# Side-chain replacements in a minibinder against uracil-DNA glycosylase

The starting design was a helical minibinder of 89 residues, modelled with its fourth helix against a largely loop-built surface of the DNA repair enzyme uracil-DNA glycosylase.

Target sequence: MGETWLKALSPEFQKSYFTQLKKFLLAEHTSSTVYPSVDNIYSWSRLTPLDQVKVVILGQDPYHDVGQAHGLSFSVLPPTRPPPSLKNIYKQLETDFPGFKAPKTGDLSPVAKQGVLWLNTSLTVRAHKAGSHARKGWETFTTQVIRAVLQRKNANQAGVVFMAWGLPAQKTFSTIGIDQKKHLLLKSAHPSPLSAHKGFLGNGHFRKANEWLSEKYGKDAEIDWTLLK

Starting design: GDYADFFLSDDDDDDDVNYIFGDDKNDDSPLNKLKKKIFKAAVKLGKKLVKEHKRRGASEEEVEQLGYDLHDILDKIYDLLNRIVDALQ

A model of the two together, with the target as the first chain:
Amino acid sequence: MGETWLKALSPEFQKSYFTQLKKFLLAEHTSSTVYPSVDNIYSWSRLTPLDQVKVVILGQDPYHDVGQAHGLSFSVLPPTRPPPSLKNIYKQLETDFPGFKAPKTGDLSPVAKQGVLWLNTSLTVRAHKAGSHARKGWETFTTQVIRAVLQRKNANQAGVVFMAWGLPAQKTFSTIGIDQKKHLLLKSAHPSPLSAHKGFLGNGHFRKANEWLSEKYGKDAEIDWTLLK
Amino acid sequence: GDYADFFLSDDDDDDDVNYIFGDDKNDDSPLNKLKKKIFKAAVKLGKKLVKEHKRRGASEEEVEQLGYDLHDILDKIYDLLNRIVDALQ
Repeated sequence: MGETWLKALSPEFQKSYFTQLKKFLLAEHTSSTVYPSVDNIYSWSRLTPLDQVKVVILGQDPYHDVGQAHGLSFSVLPPTRPPPSLKNIYKQLETDFPGFKAPKTGDLSPVAKQGVLWLNTSLTVRAHKAGSHARKGWETFTTQVIRAVLQRKNANQAGVVFMAWGLPAQKTFSTIGIDQKKHLLLKSAHPSPLSAHKGFLGNGHFRKANEWLSEKYGKDAEIDWTLLK
Repeated sequence: GDYADFFLSDDDDDDDVNYIFGDDKNDDSPLNKLKKKIFKAAVKLGKKLVKEHKRRGASEEEVEQLGYDLHDILDKIYDLLNRIVDALQ
């Protein structure tokens, strides 16, 4: 867990739902392979300090195949090729920024370090079993992660961009109640090949986010997506 | 969840498949037409399977899990079809 998140999130570790989640995860680690590795569950918190969050992107659960998940939603490490949803994210980035060229790799760490929080609603998954850790307590915890962003007191840039791709992410942010006077909420279909054509491709979210950040906080607040190589 | 909702929808599958492969290069080659046809059939089958599972009284959790499984399978079929067609052209 990144240090900037501990004060806001450590109370959650004491709650009964989190105790039950840990018992579930211990059983899963004993009986199966779980992704990402224990060291990577909280990569998002180390790469994106709480006070530096500029954009929140919410996926569902980690990639469940070998060599994929490393603790950032949609992100994969070399030598794993970008999965189909990430390829669609790259295609939209090419549309939004003519100077962007989609890399052959899928590591999103360079933009996470700039303030893009690549979060999943579930932070673990059983190998080869998509959705296997849904409704085990992660959703309650990741709701508190998002609330920590909303309630941060020591941020020069209090307002944040939320990209709600797909109905579950949209429902999560609706339930939390994003104050749109303070924050920007962008909604579209999910980048999955099954839904990207229904409004993800063409959504302009990366361009709109940089325009909003620049208008509110100046040009230096923008995310430099060309750092993805 | 969302994946089950995709498979429970009555959206026009023909339009969905055409847009899913919307970066088709160049033309309606026989291989590209076959790729789209195979994927369309896979999506249709997935929708029928989820709807039938629900009709037979599957729990909300069971329907959701089938949605996850089918989305995973369809992602893999999508990638495989693109790779096969690219290799044969």

All structures and binding changes were computed predictions, and none was measured.

Binder residues F6, I20, F39, H71 and L74 gathered around the target's L194, while binder Y78 rested against target P84 and P193. Polar contacts extended along helix 4, where Q65, Y68 and D72 formed hydrogen bonds and E61, E64, K76 and D79 formed salt bridges. Each design was made from the best one so far, called the template, and compared with it.

## D72→N/D79→F

In the model, D72→N/D79→F appeared to impair binding severely. On helix 4 of the template, D72 hydrogen-bonded to target H64 and D79 paired with target K87. The variant could not be placed reliably. Asparagine can still hydrogen-bond, whereas phenylalanine offers lysine no countercharge, but either replacement could have been responsible. The template was retained.

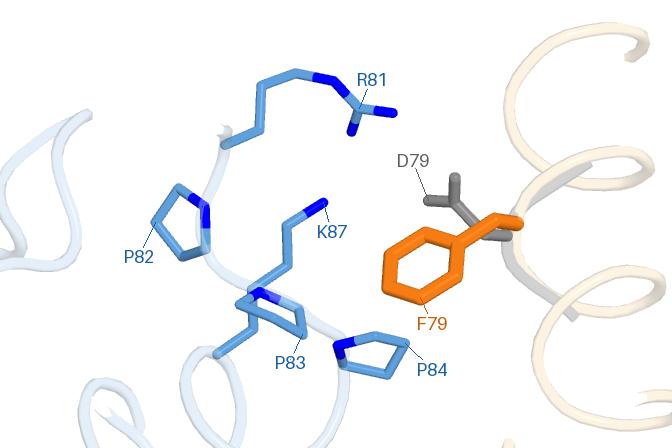
D79→F overlaid on the template's pose near target P84 and K87, with the old side chain gray, the new one orange and target residues blue. Dashes in these pictures mark polar contacts in a single prediction; some don't hold up in repeat predictions, and the text doesn't count them.

## V43→K/Y78→R

With V43→K/Y78→R, the predicted association with the target deteriorated. Binder V43, in helix 3, had no persistent target contact, while the Y78 ring lay against target P84 and P193. No dependable pose emerged. Arginine may have matched the prolines less well than an aromatic ring, or lysine may have disturbed the binder's own packing. Neither was kept.

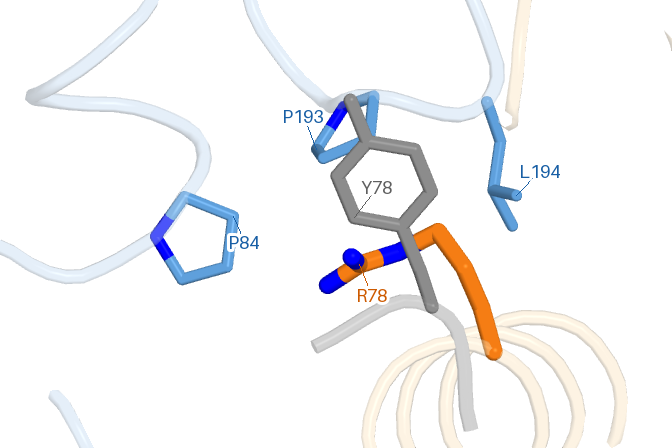
Y78→R beside target P84, P193 and L194.

## H71→L/Y78→K

In this binder, H71→L/Y78→K reduced predicted binding. The template's H71 hydrogen-bonded to target S192 while touching L194, and a leucine side chain could supply only the nonpolar contact. Lysine, meanwhile, removed the ring facing the target's prolines. Either loss might explain the decline, although the variant's placement was uncertain. The pair was set aside.

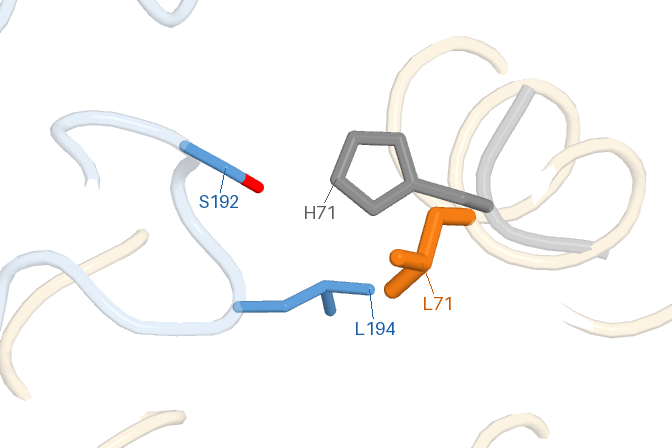
H71→L superimposed on the template's pose, with target S192 and L194.

## D2→S/D11→N

For D2→S/D11→N, computed binding was steady. Binder D2, in helix 1, had touched target L167 and P168 and hydrogen-bonded to the L167 backbone, while loop residue D11 had paired with target K198. Neither new residue held a lasting contact. Elsewhere, binder D75 gained a hydrogen bond to target S192, and binder D16 lost one to H197. The original contacts therefore seemed dispensable, but the template did not change.

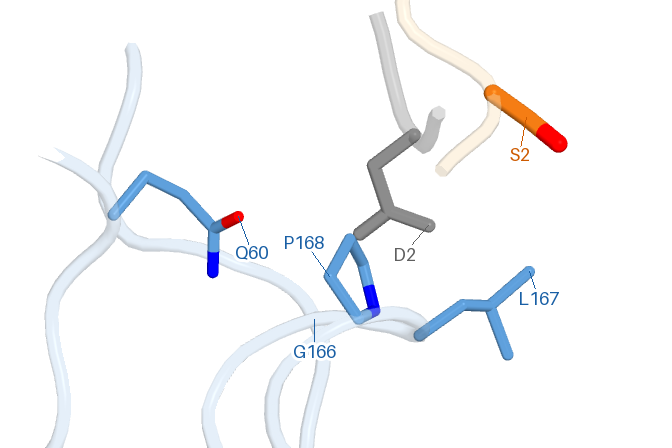
D2→S near target G166, L167 and P168.

## E61→D/L74→K

The model suggested that E61→D/L74→K left affinity far lower than before. Binder E61 had formed a salt bridge with target R135, and L74 had helped enclose target L194. With no trustworthy pose, the cause could only be inferred: a charge in that nonpolar cluster would be costly, although the shorter acid at position 61 may also have contributed. Both replacements were dropped.

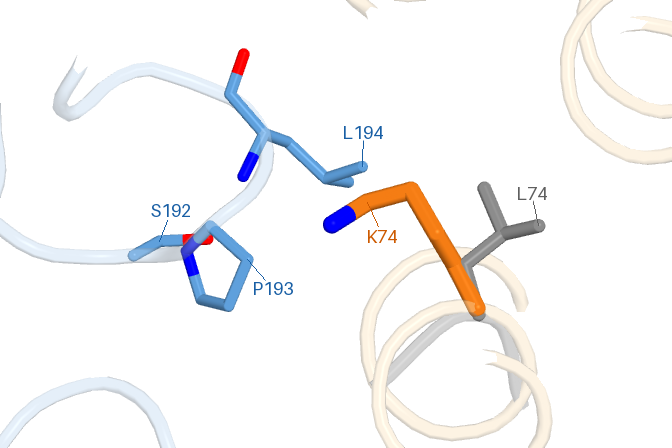
L74→K laid onto the template's pose beside target S192, P193 and L194.

## E64→I/K76→R

There was reason to expect that E64→I/K76→R made binding neither stronger nor weaker. Isoleucine only grazed target R135, the former salt-bridge partner of E64, while arginine preserved the positive charge that paired with target D65. The binder shifted, bringing its Y19 against target L194 and K198 and loosening its D2 contacts. Gains and losses may have balanced, and the template stayed.

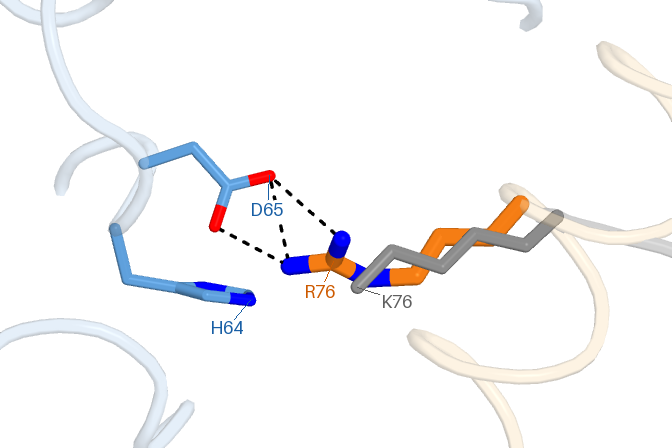
K76→R with target H64 and D65.

## Q65→G/D79→A

Q65→G/D79→A appeared to impair modelled binding greatly. The replacements removed the side chains that had hydrogen-bonded to the backbone of target A130 and paired with target K87, and the complex became poorly defined. Besides the loss of these polar links, glycine's flexibility could have destabilized helix 4. The design was discarded.

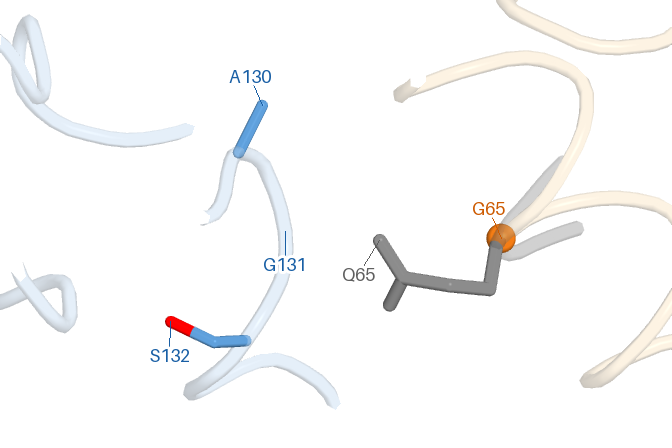
Q65→G overlaid on the template's pose near target A130, G131 and S132.

## D2→E/F7→Y

With D2→E/F7→Y, the computed association seemed to hold. The longer acid gave up the contacts with target L167 and merely brushed P168. Tyrosine, like phenylalanine before it, sat at the fringe of target L194. Binder H71 also lost its hydrogen bond to target S192, suggesting that this bond was not essential. Neither replacement was adopted from this design.

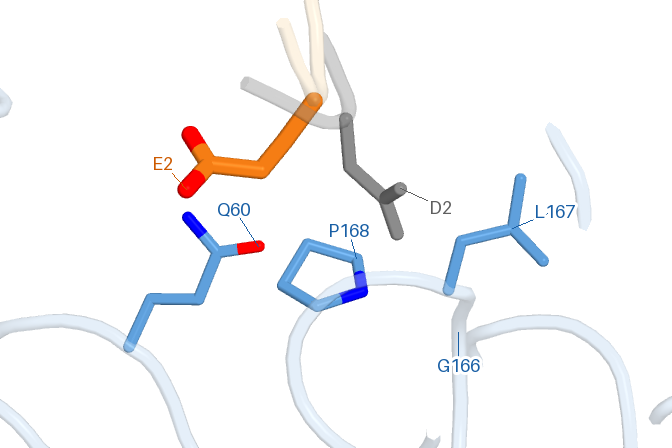
D2→E beside target Q60, L167 and P168.

## Y3→F/E61→I

In this binder, Y3→F/E61→I did not appreciably alter predicted binding. Either ring at position 3 made only glancing contact with target Q60. Isoleucine lay against target R135 in place of the glutamate's salt bridge, so a negative charge at position 61 seemed unnecessary. The template remained as it was.

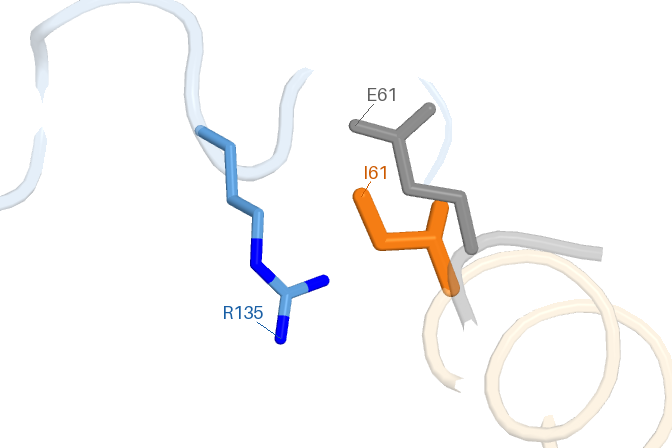
E61→I next to target R135.

## Q65→W/Y68→G

For Q65→W/Y68→G, predicted binding was lower. Binder Q65 had bonded to the target's A130 backbone, while Y68 had covered A130 and G131 and hydrogen-bonded to target Q60. The new arrangement was uncertain. Tryptophan may have crowded the target loop, or glycine may have left it uncovered and loosened the helix. The pair was not kept.

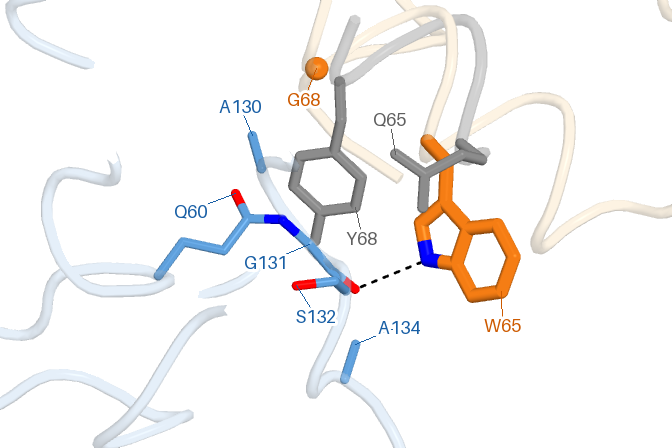
Q65→W/Y68→G with target Q60, A130 and G131.

## F7→V/Y19→H

The model suggested that F7→V/Y19→H left affinity about where it was. Valine lost the marginal contact of F7 with target L194. In helix 2, histidine leaned on target H197 as tyrosine had, so the smaller ring apparently sufficed. Binder D2 traded target L167 and P168 for H190. The template was unchanged.

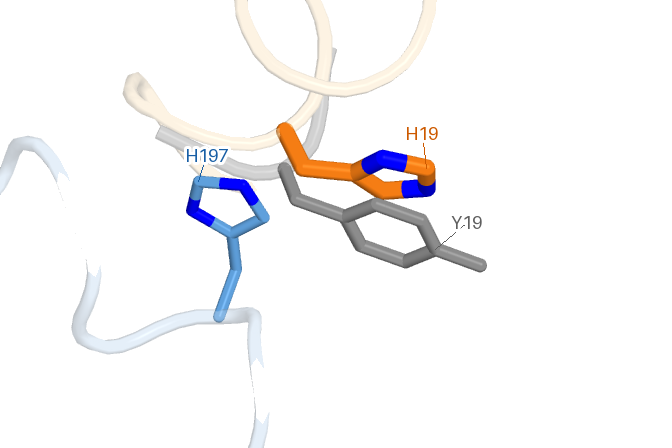
Y19→H beside target H197.

## Y19→K/Y68→R

There was reason to expect that Y19→K/Y68→R made binding much stronger. Lysine maintained the contact with target H197. Arginine gave up the tyrosine's contacts with target Q60, A130 and G131 and sat near target R135, a normally unfavorable meeting of like charges. Binder E64 also lost its salt bridge to R135, and binder D16 its hydrogen bond to H197. These contacts did not explain the gain, and neither replacement was tested alone. This design became the template.

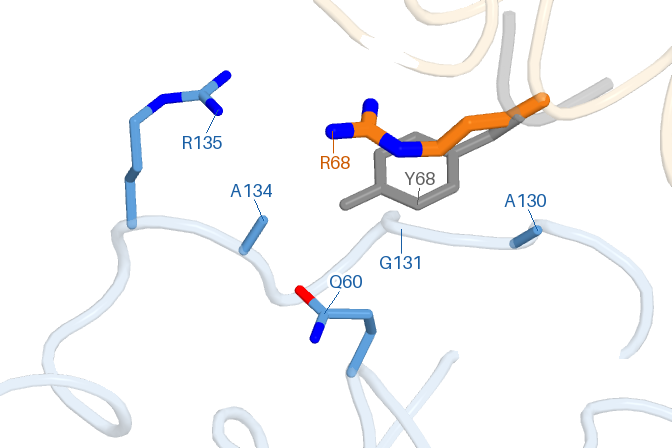
Y68→R among target Q60, A130, G131 and R135.

## D2→E/D75→V

D2→E/D75→V appeared to improve binding in the model. Binder D75, in helix 4, had scarcely reached target P84, S192 and P193, whereas valine settled against P84, P193 and L194. At position 2, glutamate kept contact with target L167 and added a hydrogen bond to its backbone, while neighboring Y3 engaged target Q60.

Exchanging a charge for a hydrocarbon side chain plausibly suited the patch of prolines and leucine. D2→E had made little difference earlier, but with another partner and template, so the credit could not go to valine alone. Both were carried forward.

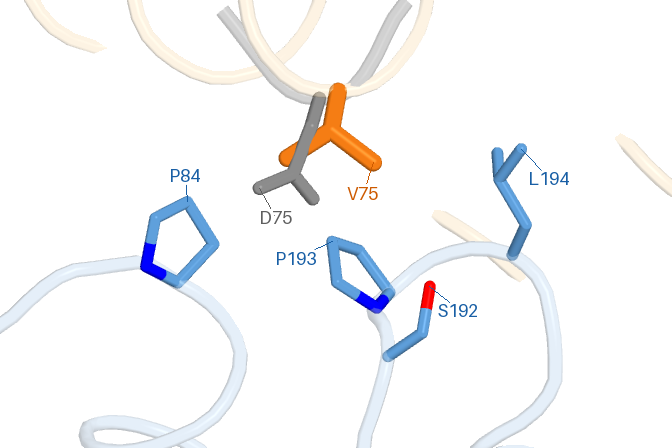
D75→V with target P84, S192, P193 and L194.

## D16→L/D27→P

With D16→L/D27→P, the modelled association seemed to improve. Leucine in helix 2 only skimmed target H197, as aspartate had, and loop position 27 had no regular target contact before or after. Elsewhere, binder D23 gained a salt bridge to target K91, and binder I20 lost contact with H197. The benefit may have been indirect, perhaps through a stiffer loop or less repulsion within this acidic stretch of the binder. Both replacements entered the template.

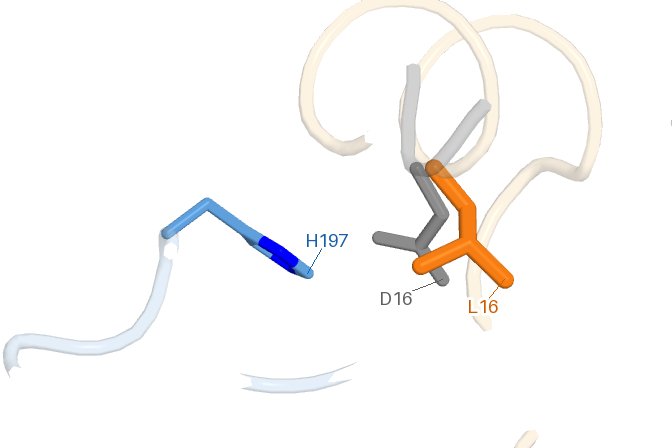
D16→L near target H197.

## I20→V/V75→N

In this binder, I20→V/V75→N reduced computed binding. The smaller valine at position 20 still reached target L194. Asparagine at position 75 hydrogen-bonded to target S192 but gave up the packing against P84, P193 and L194. The polar bond probably failed to repay that loss, although shortening I20 could also have mattered. The template was retained.

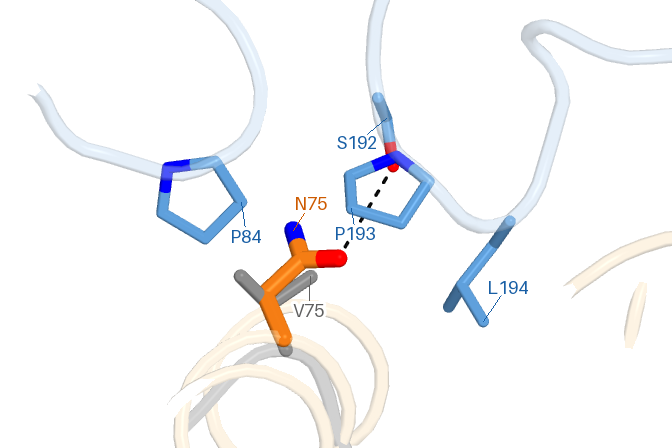
V75→N beside target P84, S192, P193 and L194.

## L16→S/H71→I

For L16→S/H71→I, predicted binding was far lower. Binder L16 had been only lightly in touch with target H197, whereas H71 had engaged target S192 and L194. No reliable complex was obtained. Branched isoleucine may have fitted poorly where the flat histidine ring had lain, in keeping with the decline of the design containing H71→L, but serine's share was unknown. Neither replacement was kept.

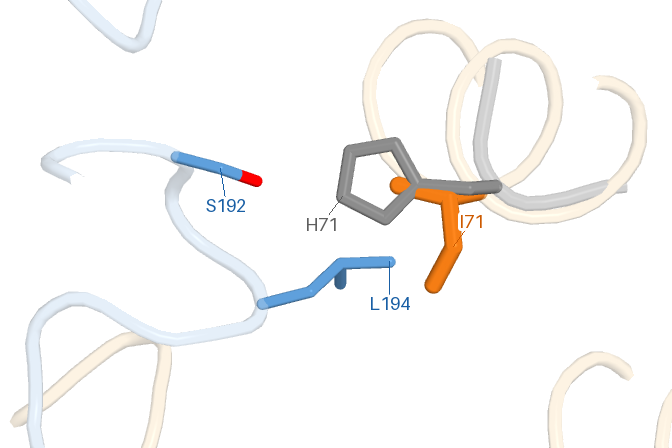
H71→I superimposed on the template's pose near target S192 and L194.

## The best design and what the predictions favored

The best design carried D2→E/D16→L/Y19→K/D27→P/Y68→R/D75→V. It was predicted to bind far better than the starting design, and its interface was modelled with confidence.

Final sequence: GEYADFFLSDDDDDDLVNKIFGDDKNPDSPLNKLKKKIFKAAVKLGKKLVKEHKRRGASEEEVEQLGRDLHDILVKIYDLLNRIVDALQ

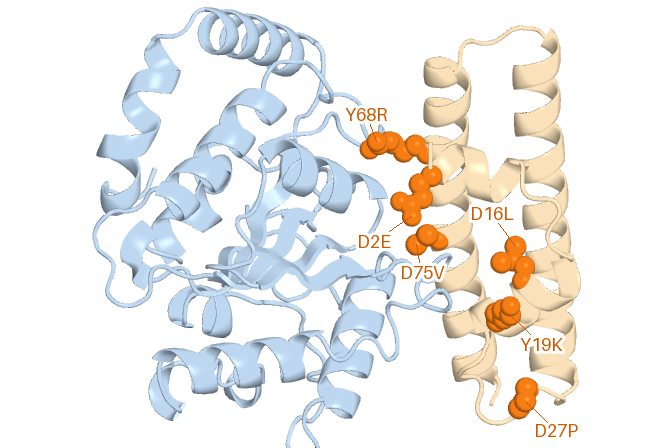
The final complex, with the target pale blue, the binder pale orange and side chains that differ from the start as orange spheres.

The predictions favored close, uncharged cover over the target's P84, P193 and L194. On the binder, this meant aromatic rings at F6, F39 and Y78, aliphatic side chains at I20, L74 and V75, and a histidine at 71 that could touch L194 while hydrogen-bonding to target S192.

Around this center, the favored binder kept polar partners: Q65 for the target's A130 backbone, D72 for target H64 and a positive residue at 76 for target D65. It also kept D79, which ended against target P84. Binder K19 and R68 were favored as a pair, their long side chains finally lying against target H197 and the A130–G131 loop, respectively. Binder positions 2, 3, 7, 11, 61 and 64 tolerated the replacements tried.

As far as paired replacements could show, the predictions argued against a positive charge at binder positions 74 or 78, a polar side chain at 75, an aliphatic one at 71, glycine at 65 or 68, and removal of the acid at 79.